The binder covers a mostly helical surface of its target, a DjlA co-chaperone N-terminal domain-containing protein from a Cellvibrionales bacterium. The patch mixes charged side chains with histidines and exposed isoleucine.

Target: MFDKLAQLFSATKTPTETDEKKLSQLAATALLIELCRADNNVDEVEIAEVISIAQSTFGLSEQEAQVLLKEAEQKNNEATSLFEFTEIINSQFDKAAKYQLIKNIWQVAYADKKIDQHEDHLIRKVADLIYVGHGDFIRAKHEILAEQE

Starting design, an 83-residue minibinder: SNMTKEELYAKGAELLKKAKESGMKDKDKAFKEIKKLFKQYKKENGVGDGNEAYMLATDFLDEAYLKFLNDDDYDELEKILFQ

Predicted complex (target, then binder):
Amino acid sequence: MFDKLAQLFSATKTPTETDEKKLSQLAATALLIELCRADNNVDEVEIAEVISIAQSTFGLSEQEAQVLLKEAEQKNNEATSLFEFTEIINSQFDKAAKYQLIKNIWQVAYADKKIDQHEDHLIRKVADLIYVGHGDFIRAKHEILAEQE
Amino acid sequence: SNMTKEELYAKGAELLKKAKESGMKDKDKAFKEIKKLFKQYKKENGVGDGNEAYMLATDFLDEAYLKFLNDDDYDELEKILFQ
Repeated sequence: MFDKLAQLFSATKTPTETDEKKLSQLAATALLIELCRADNNVDEVEIAEVISIAQSTFGLSEQEAQVLLKEAEQKNNEATSLFEFTEIINSQFDKAAKYQLIKNIWQVAYADKKIDQHEDHLIRKVADLIYVGHGDFIRAKHEILAEQE
Repeated sequence: SNMTKEELYAKGAELLKKAKESGMKDKDKAFKEIKKLFKQYKKENGVGDGNEAYMLATDFLDEAYLKFLNDDDYDELEKILFQ
């Protein structure tokens, strides 16, 4: 299902660089949404943080970020596992981009100044699936917690 | 008197520090003692299996990784504390 996403951007045989960028942004945003849903409650503060990240990290306008969020929510609803999103991240993101993604996930999780076990566990699972080592994971967590003091 | 969280973490860190100074020769003994300390703390302070227990172990493991543990040792201790 998710592996069909690249075909939505093009009538050609090979996705363009722009199509791959959109696919990776969609996968990253779908992971952020998965975090928002970790406790079965969608927090308006966390959703606002996802929009802010799309604007600042992906260089999107607010209108583009809202469209991305809506598309990512739909793909998250349709997905059977996180693996669909992490496969795209692994194929498109280098080490620095993966580190930034883990930081972004912590930003969403800490948006309400609280971290619970479901969020912490989910972030660790995502980090494992995209091959972010324990050191980078912990460093990213501490950077975000220190910024929010 | 009941062990405080600060005492638990200090004793655990001391055990890991000594194990590291020995080149991790005493790792298994240190990990067993850390498990025992966590079990004692949870019993004395009425900590169940919920969020408090998870964050107690996770906060310790993260600091221990930064100071004392390689990836394999972190994974091993994590499994021990979450058994």

All structures and outcomes here are computed, not measured, with each effect judged from a modelled interface.

Binder helix 3 runs past target Q117, D120, R124, I138 and K141, while helix 4 meets target H134 and R124. Below, residues numbered above 100 are the target's, and all others are the binder's. The starting design is the first running best, and mutations are carried forward only where stated.

## Trial 1

Q: What do T58->D in helix 3 and D75->N in helix 4 do?

A: They make a poorer predicted binder. T58 only grazes target D120 and R124, and D75 hydrogen-bonds to H134. The variant cannot be placed reliably, so repulsion between D58 and D120 is only a possible cause.

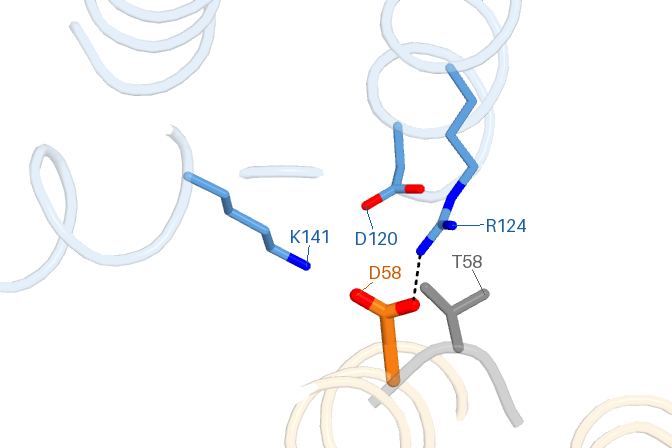
T58->D near target D120, R124 and K141, with the old side chain gray, the new one orange and target residues blue. Here and below, any dashes link polar atoms that lie close in one sampled model; the text counts only contacts that most of the models share.

## Trial 2

Q: How do Y54->N in helix 3 and Y74->M in helix 4 fare?

A: Predicted binding is about the same, but in a different pose. Y54 originally lies against target Q117, D120 and H121, and Y74 hydrogen-bonds to R124. N54 instead meets H134, and M74 touches G135, I138 and R139. The tie therefore does not show that the original pose can spare its tyrosines.

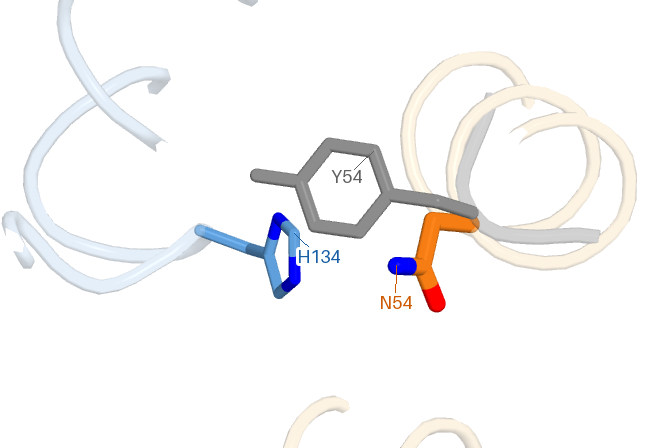
Y54->N near target H134, with the old binder laid onto the new pose.

## Trial 3

Q: What if Y54->N comes with D59->E, also in helix 3?

A: Predicted binding is weaker, and no dependable pose emerges. D59 hardly reaches target K141, whereas Y54 hydrogen-bonds to D120 and the H121 backbone. Losing the tyrosine is a plausible cause, though neither mutation is isolated.

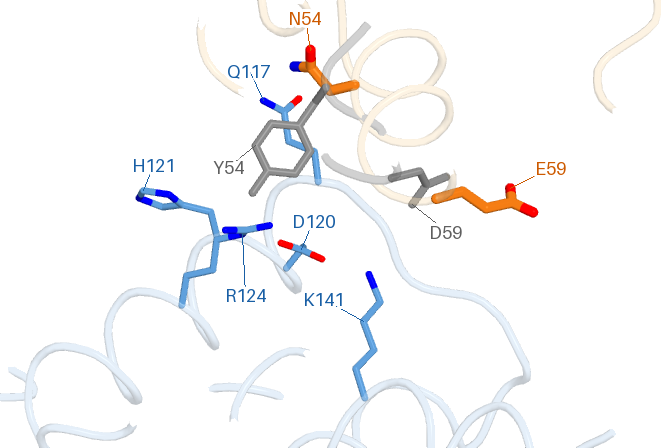
Y54->N and D59->E with target Q117, D120, H121, R124 and K141.

## Trial 4

Q: What does T58->R do in helix 3?

A: It gives a far better predicted binder and becomes the running best. Where threonine made scant contact, the long arginine forms a salt bridge with target D120 and rests against R124. Pairing with the carboxylate apparently outweighs having two positive charges close together. Binder L66 also gains contact with H142.

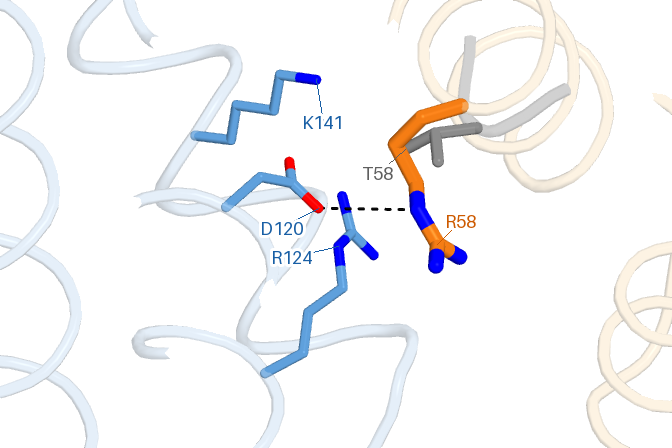
T58->R with target D120, R124 and K141.

## Trial 5

Q: What follows from D59->N and L66->E in helix 3?

A: The pair comes out ahead in the prediction and joins R58 in the running best. D59, by now salt-bridged to target K141, gives way to a hydrogen-bonding amide. E66 keeps leucine's contacts with I138 and H142 and adds a hydrogen bond to H142. That bond may help, but the credit cannot be divided.

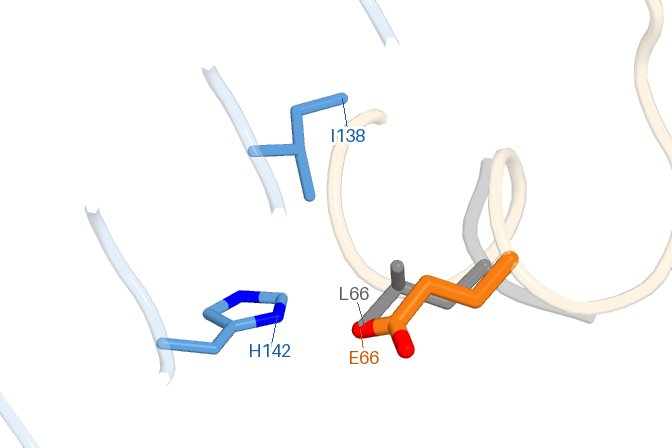
L66->E with target I138 and H142.

## Trial 6

Q: How does A19->W in helix 1 fare?

A: It is predicted to be neutral. Neither side chain keeps contact with the target, which probably explains why the added bulk matters so little.

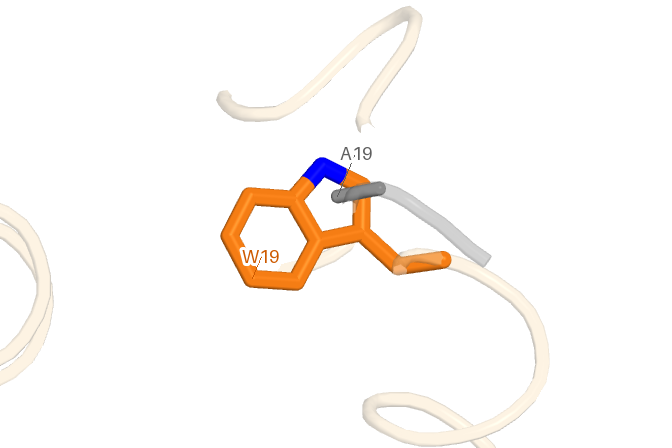
A19->W, with no target residue close enough to draw.

## Trial 7

Q: What about N59->M and E66->R in helix 3?

A: Predicted binding is much weaker. Methionine gives up the hydrogen bond to target K141. R66 still hydrogen-bonds to H142 but leaves I138. Either loss could matter, as could adding positive charge near a basic stretch of the target.

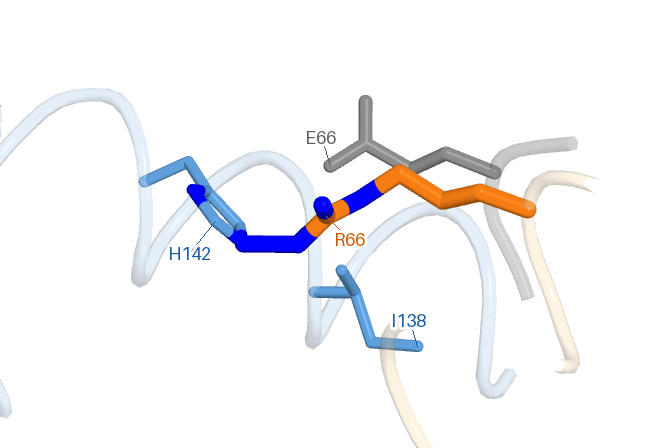
E66->R with target I138 and H142.

## Trial 8

Q: And if E66->R is paired with R58->H in the same helix?

A: This is predicted to be strongly deleterious, and the pose is uncertain. Histidine is shorter than arginine and mostly uncharged, so it probably cannot keep the salt bridge to target D120. Replacing E66 beside I138 and H142 may add to the cost.

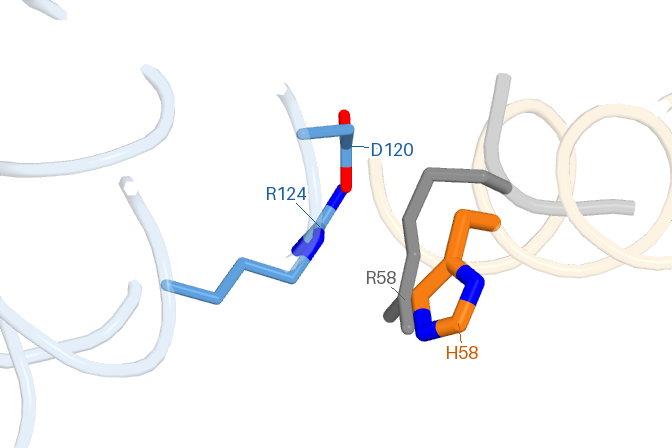
R58->H with target D120 and R124.

## Trial 9

Q: What happens with Y54->K and M55->K in helix 3?

A: The variant falls far behind in the prediction. Y54 lies against target Q117, D120 and H121, and M55 against I115. Flexible, charged lysines may replace this packing badly, although there is no reliable pose to confirm it.

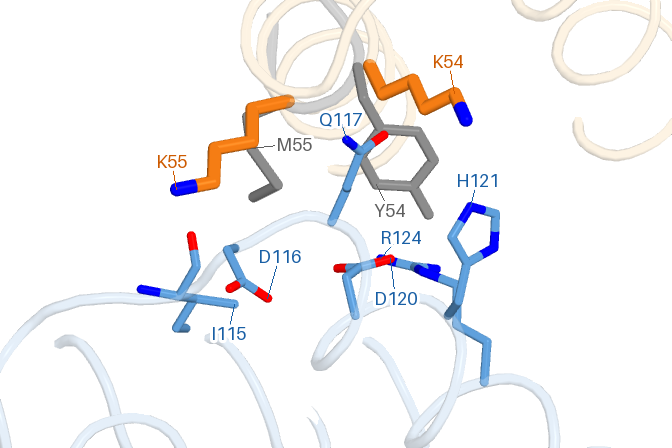
Y54->K and M55->K laid onto the earlier pose, with target I115, D116, Q117, D120, H121 and R124.

## Trial 10

Q: What does D26->G do in helix 2?

A: It is predicted to be harmless, with no gain. Neither residue engages the target steadily. Binder D62 comes near the like charge of target D120, at no evident cost.

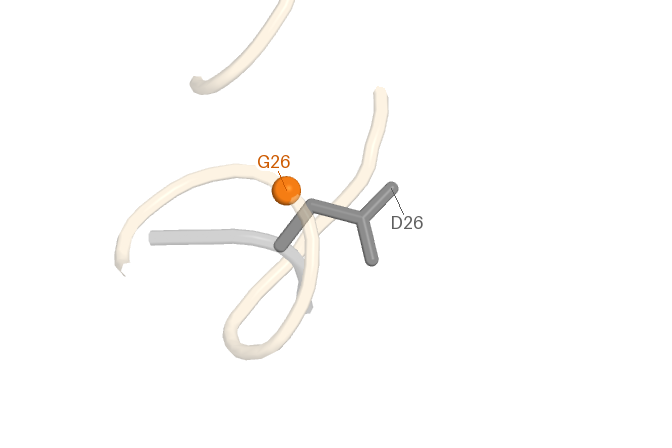
D26->G, with no target residue in drawing range.

## Trial 11

Q: How do Y65->I and E66->N in helix 3 compare with the running best?

A: They yield a poorer predicted binder. I65 still touches target H134 and I138 but loses G135, including a backbone hydrogen bond. N66 bonds to R139, leaving I138 and H142. Binder N59 and D62 also lose their bonds to K141, and Y74 leaves I138, suggesting that the disturbance spreads.

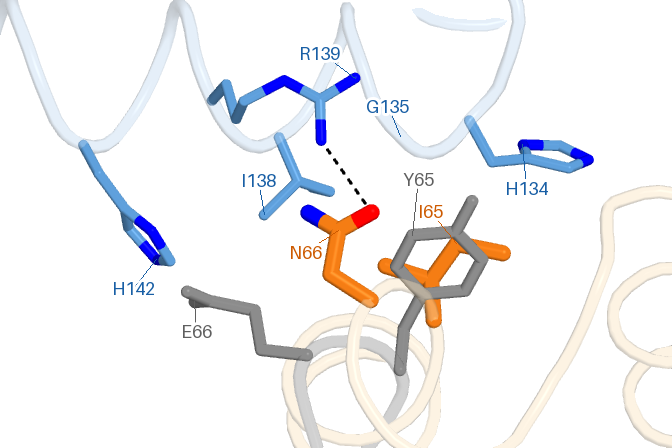
Y65->I and E66->N with target H134, G135, I138, R139 and H142.

## Trial 12

Q: What comes of G50->P in a loop and K79->D in helix 4?

A: Together they are predicted to be harmful. Position 50 only brushes target Q117 before and after, and position 79 has no lasting partner on the target. The contacts do not explain this result.

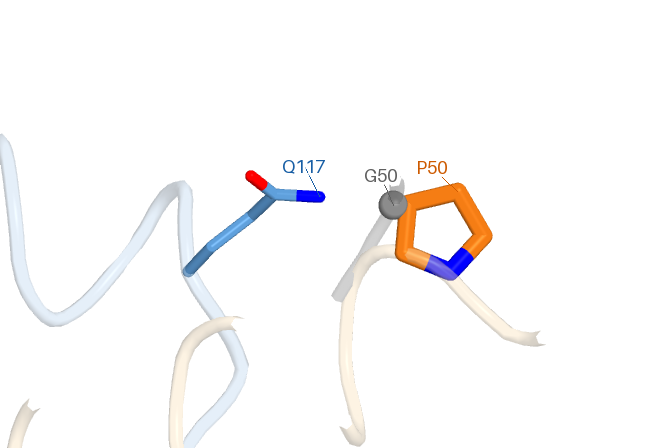
G50->P with target Q117.

## Trial 13

Q: What do D62->I in helix 3 and Y74->L in helix 4 do?

A: They make a far poorer predicted binder, with no trustworthy pose. D62 forms salt bridges with target R124 and K141, while Y74 hydrogen-bonds to R124. Hydrocarbon side chains can do neither, so these charges are probably left short of partners.

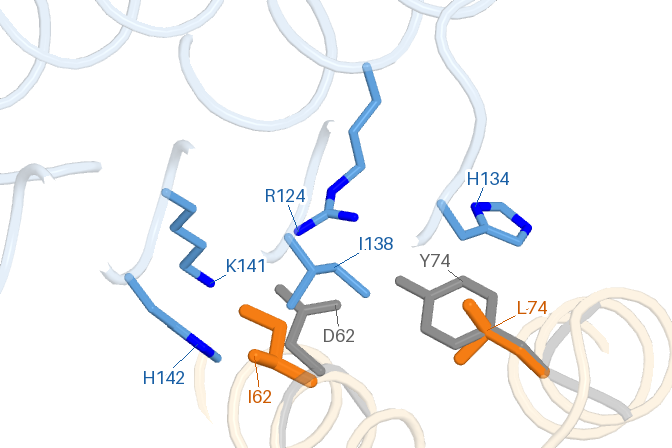
D62->I and Y74->L laid onto the earlier pose, with target R124, H134, I138, K141 and H142.

## Trial 14

Q: What is the effect of F68->Y in helix 3?

A: Predicted binding is essentially unchanged. Although this helix carries much of the interface, neither ring holds a target contact, so the new hydroxyl seems to have nothing to add.

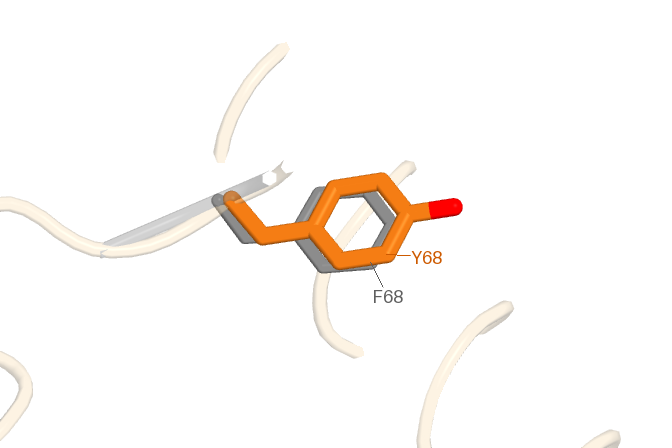
F68->Y, with no target residue near enough to show.

## Trial 15

Q: How does Y54->W in helix 3 fare?

A: It is predicted to be very harmful. Tryptophan still lies against target Q117 and H121 but loses both the packing and the hydrogen bond with D120. An aromatic ring alone appears insufficient: this pose seems to favor tyrosine's shape and hydroxyl.

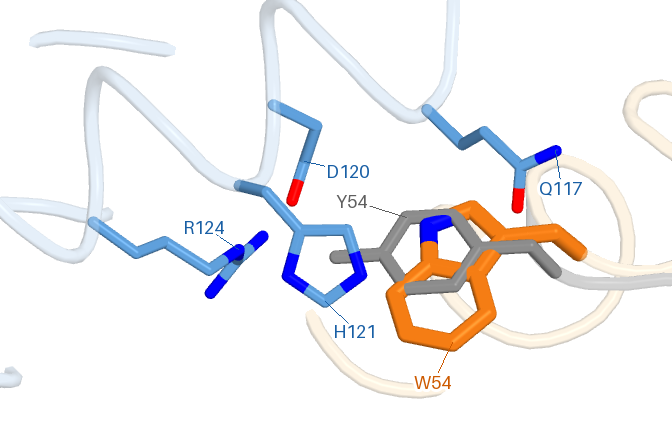
Y54->W with target Q117, D120, H121 and R124.

## Trial 16

Q: What about A19->L in helix 1 with A53->D in helix 3?

A: The variant comes out level in the prediction. Neither position contacts the target consistently, before or after. Binder D62 again approaches target D120 without an apparent penalty.

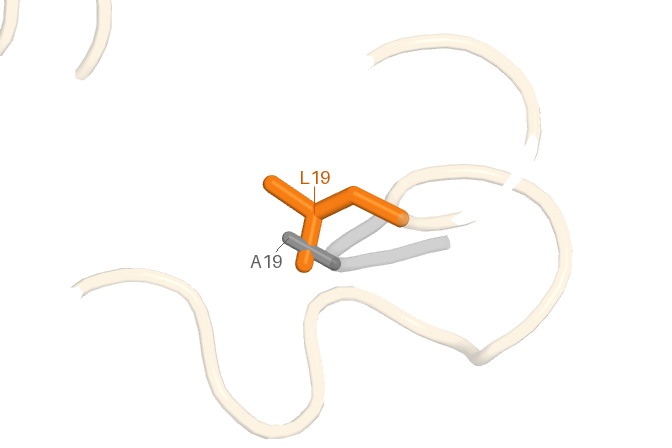
A19->L, with no target residue close enough to draw.

## Trial 17

Q: What results from Y54->F in helix 3 and D71->T in helix 4?

A: Predicted binding is weaker. F54 still touches target Q117 and D120 but loses H121 and, lacking a hydroxyl, the hydrogen bond to D120. T71 scarcely reaches H134, where D71 rested. Binder R58 gains packing against D120, but the E66 bond to H142 and the D75 bond to H134 disappear. Either mutation may contribute.

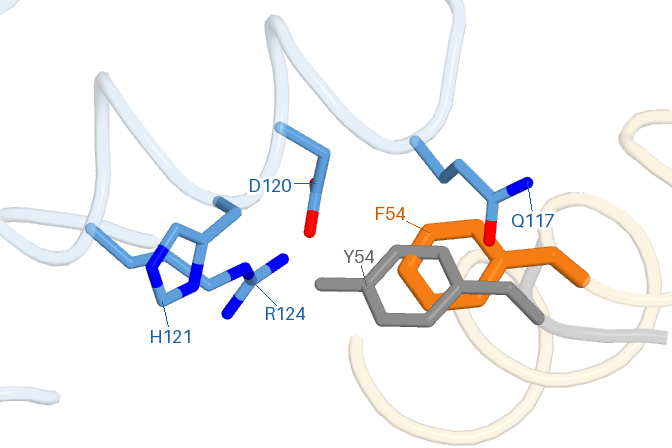
Y54->F with target Q117, D120, H121 and R124.

## Trial 18

Q: What do A30->V in helix 2 and L77->F in helix 4 do?

A: They are predicted to be beneficial, and both enter the running best. Neither position has a steady target partner before or after, so contacts do not explain the gain. Larger hydrophobic side chains might improve the binder's own packing, but that is conjecture.

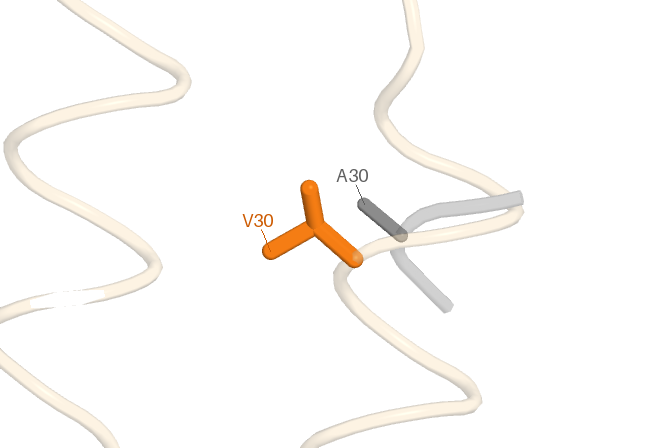
A30->V, with no target residue in drawing range.

## The overall best

The overall best carries A30->V, T58->R, D59->N, L66->E and L77->F, and is a far better predicted binder than the start.

Final design: SNMTKEELYAKGAELLKKAKESGMKDKDKVFKEIKKLFKQYKKENGVGDGNEAYMLARNFLDEAYEKFLNDDDYDEFEKILFQ

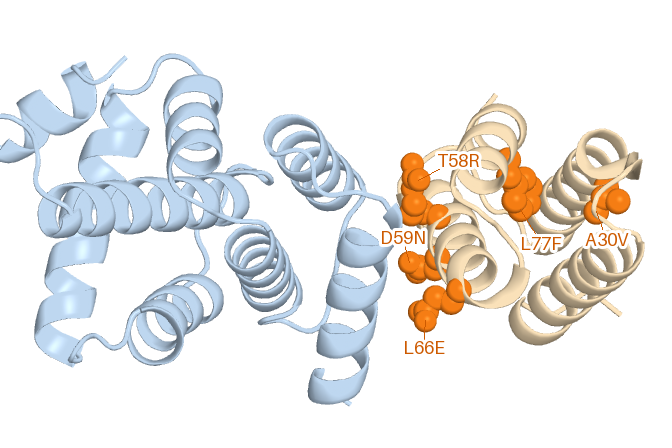
The whole final complex, with the target pale blue, the binder pale orange and side chains that differ from the start as orange spheres.

The predictions favor a helix 3 that pairs the target's charges while packing closely around them. The clearest single choices are arginine at binder position 58 and tyrosine at 54, both bonding to target D120. Paired mutations give less direct support to aspartate at 62 between R124 and K141, a hydrogen-bonding side chain at 59 for K141, tyrosine at 65 over H134, G135 and I138, and glutamate at 66 beside I138 and H142.

In the model, binder N51 and M55 cover target I115 to Q117, while D71, Y74 and D75 gather around H134, with Y74 also bonding to R124. Away from the interface, V30 and F77 are favored as a pair, and the changes tried at 19, 26, 53 and 68 make little difference.

The predictions argue against tryptophan at 54. On the evidence of pairs, they also disfavor aspartate or histidine at 58, arginine at 66, lysines at 54 and 55, proline at 50 with aspartate at 79, and purely hydrophobic side chains at 62 and 74, where the target's positive charges look for polar partners.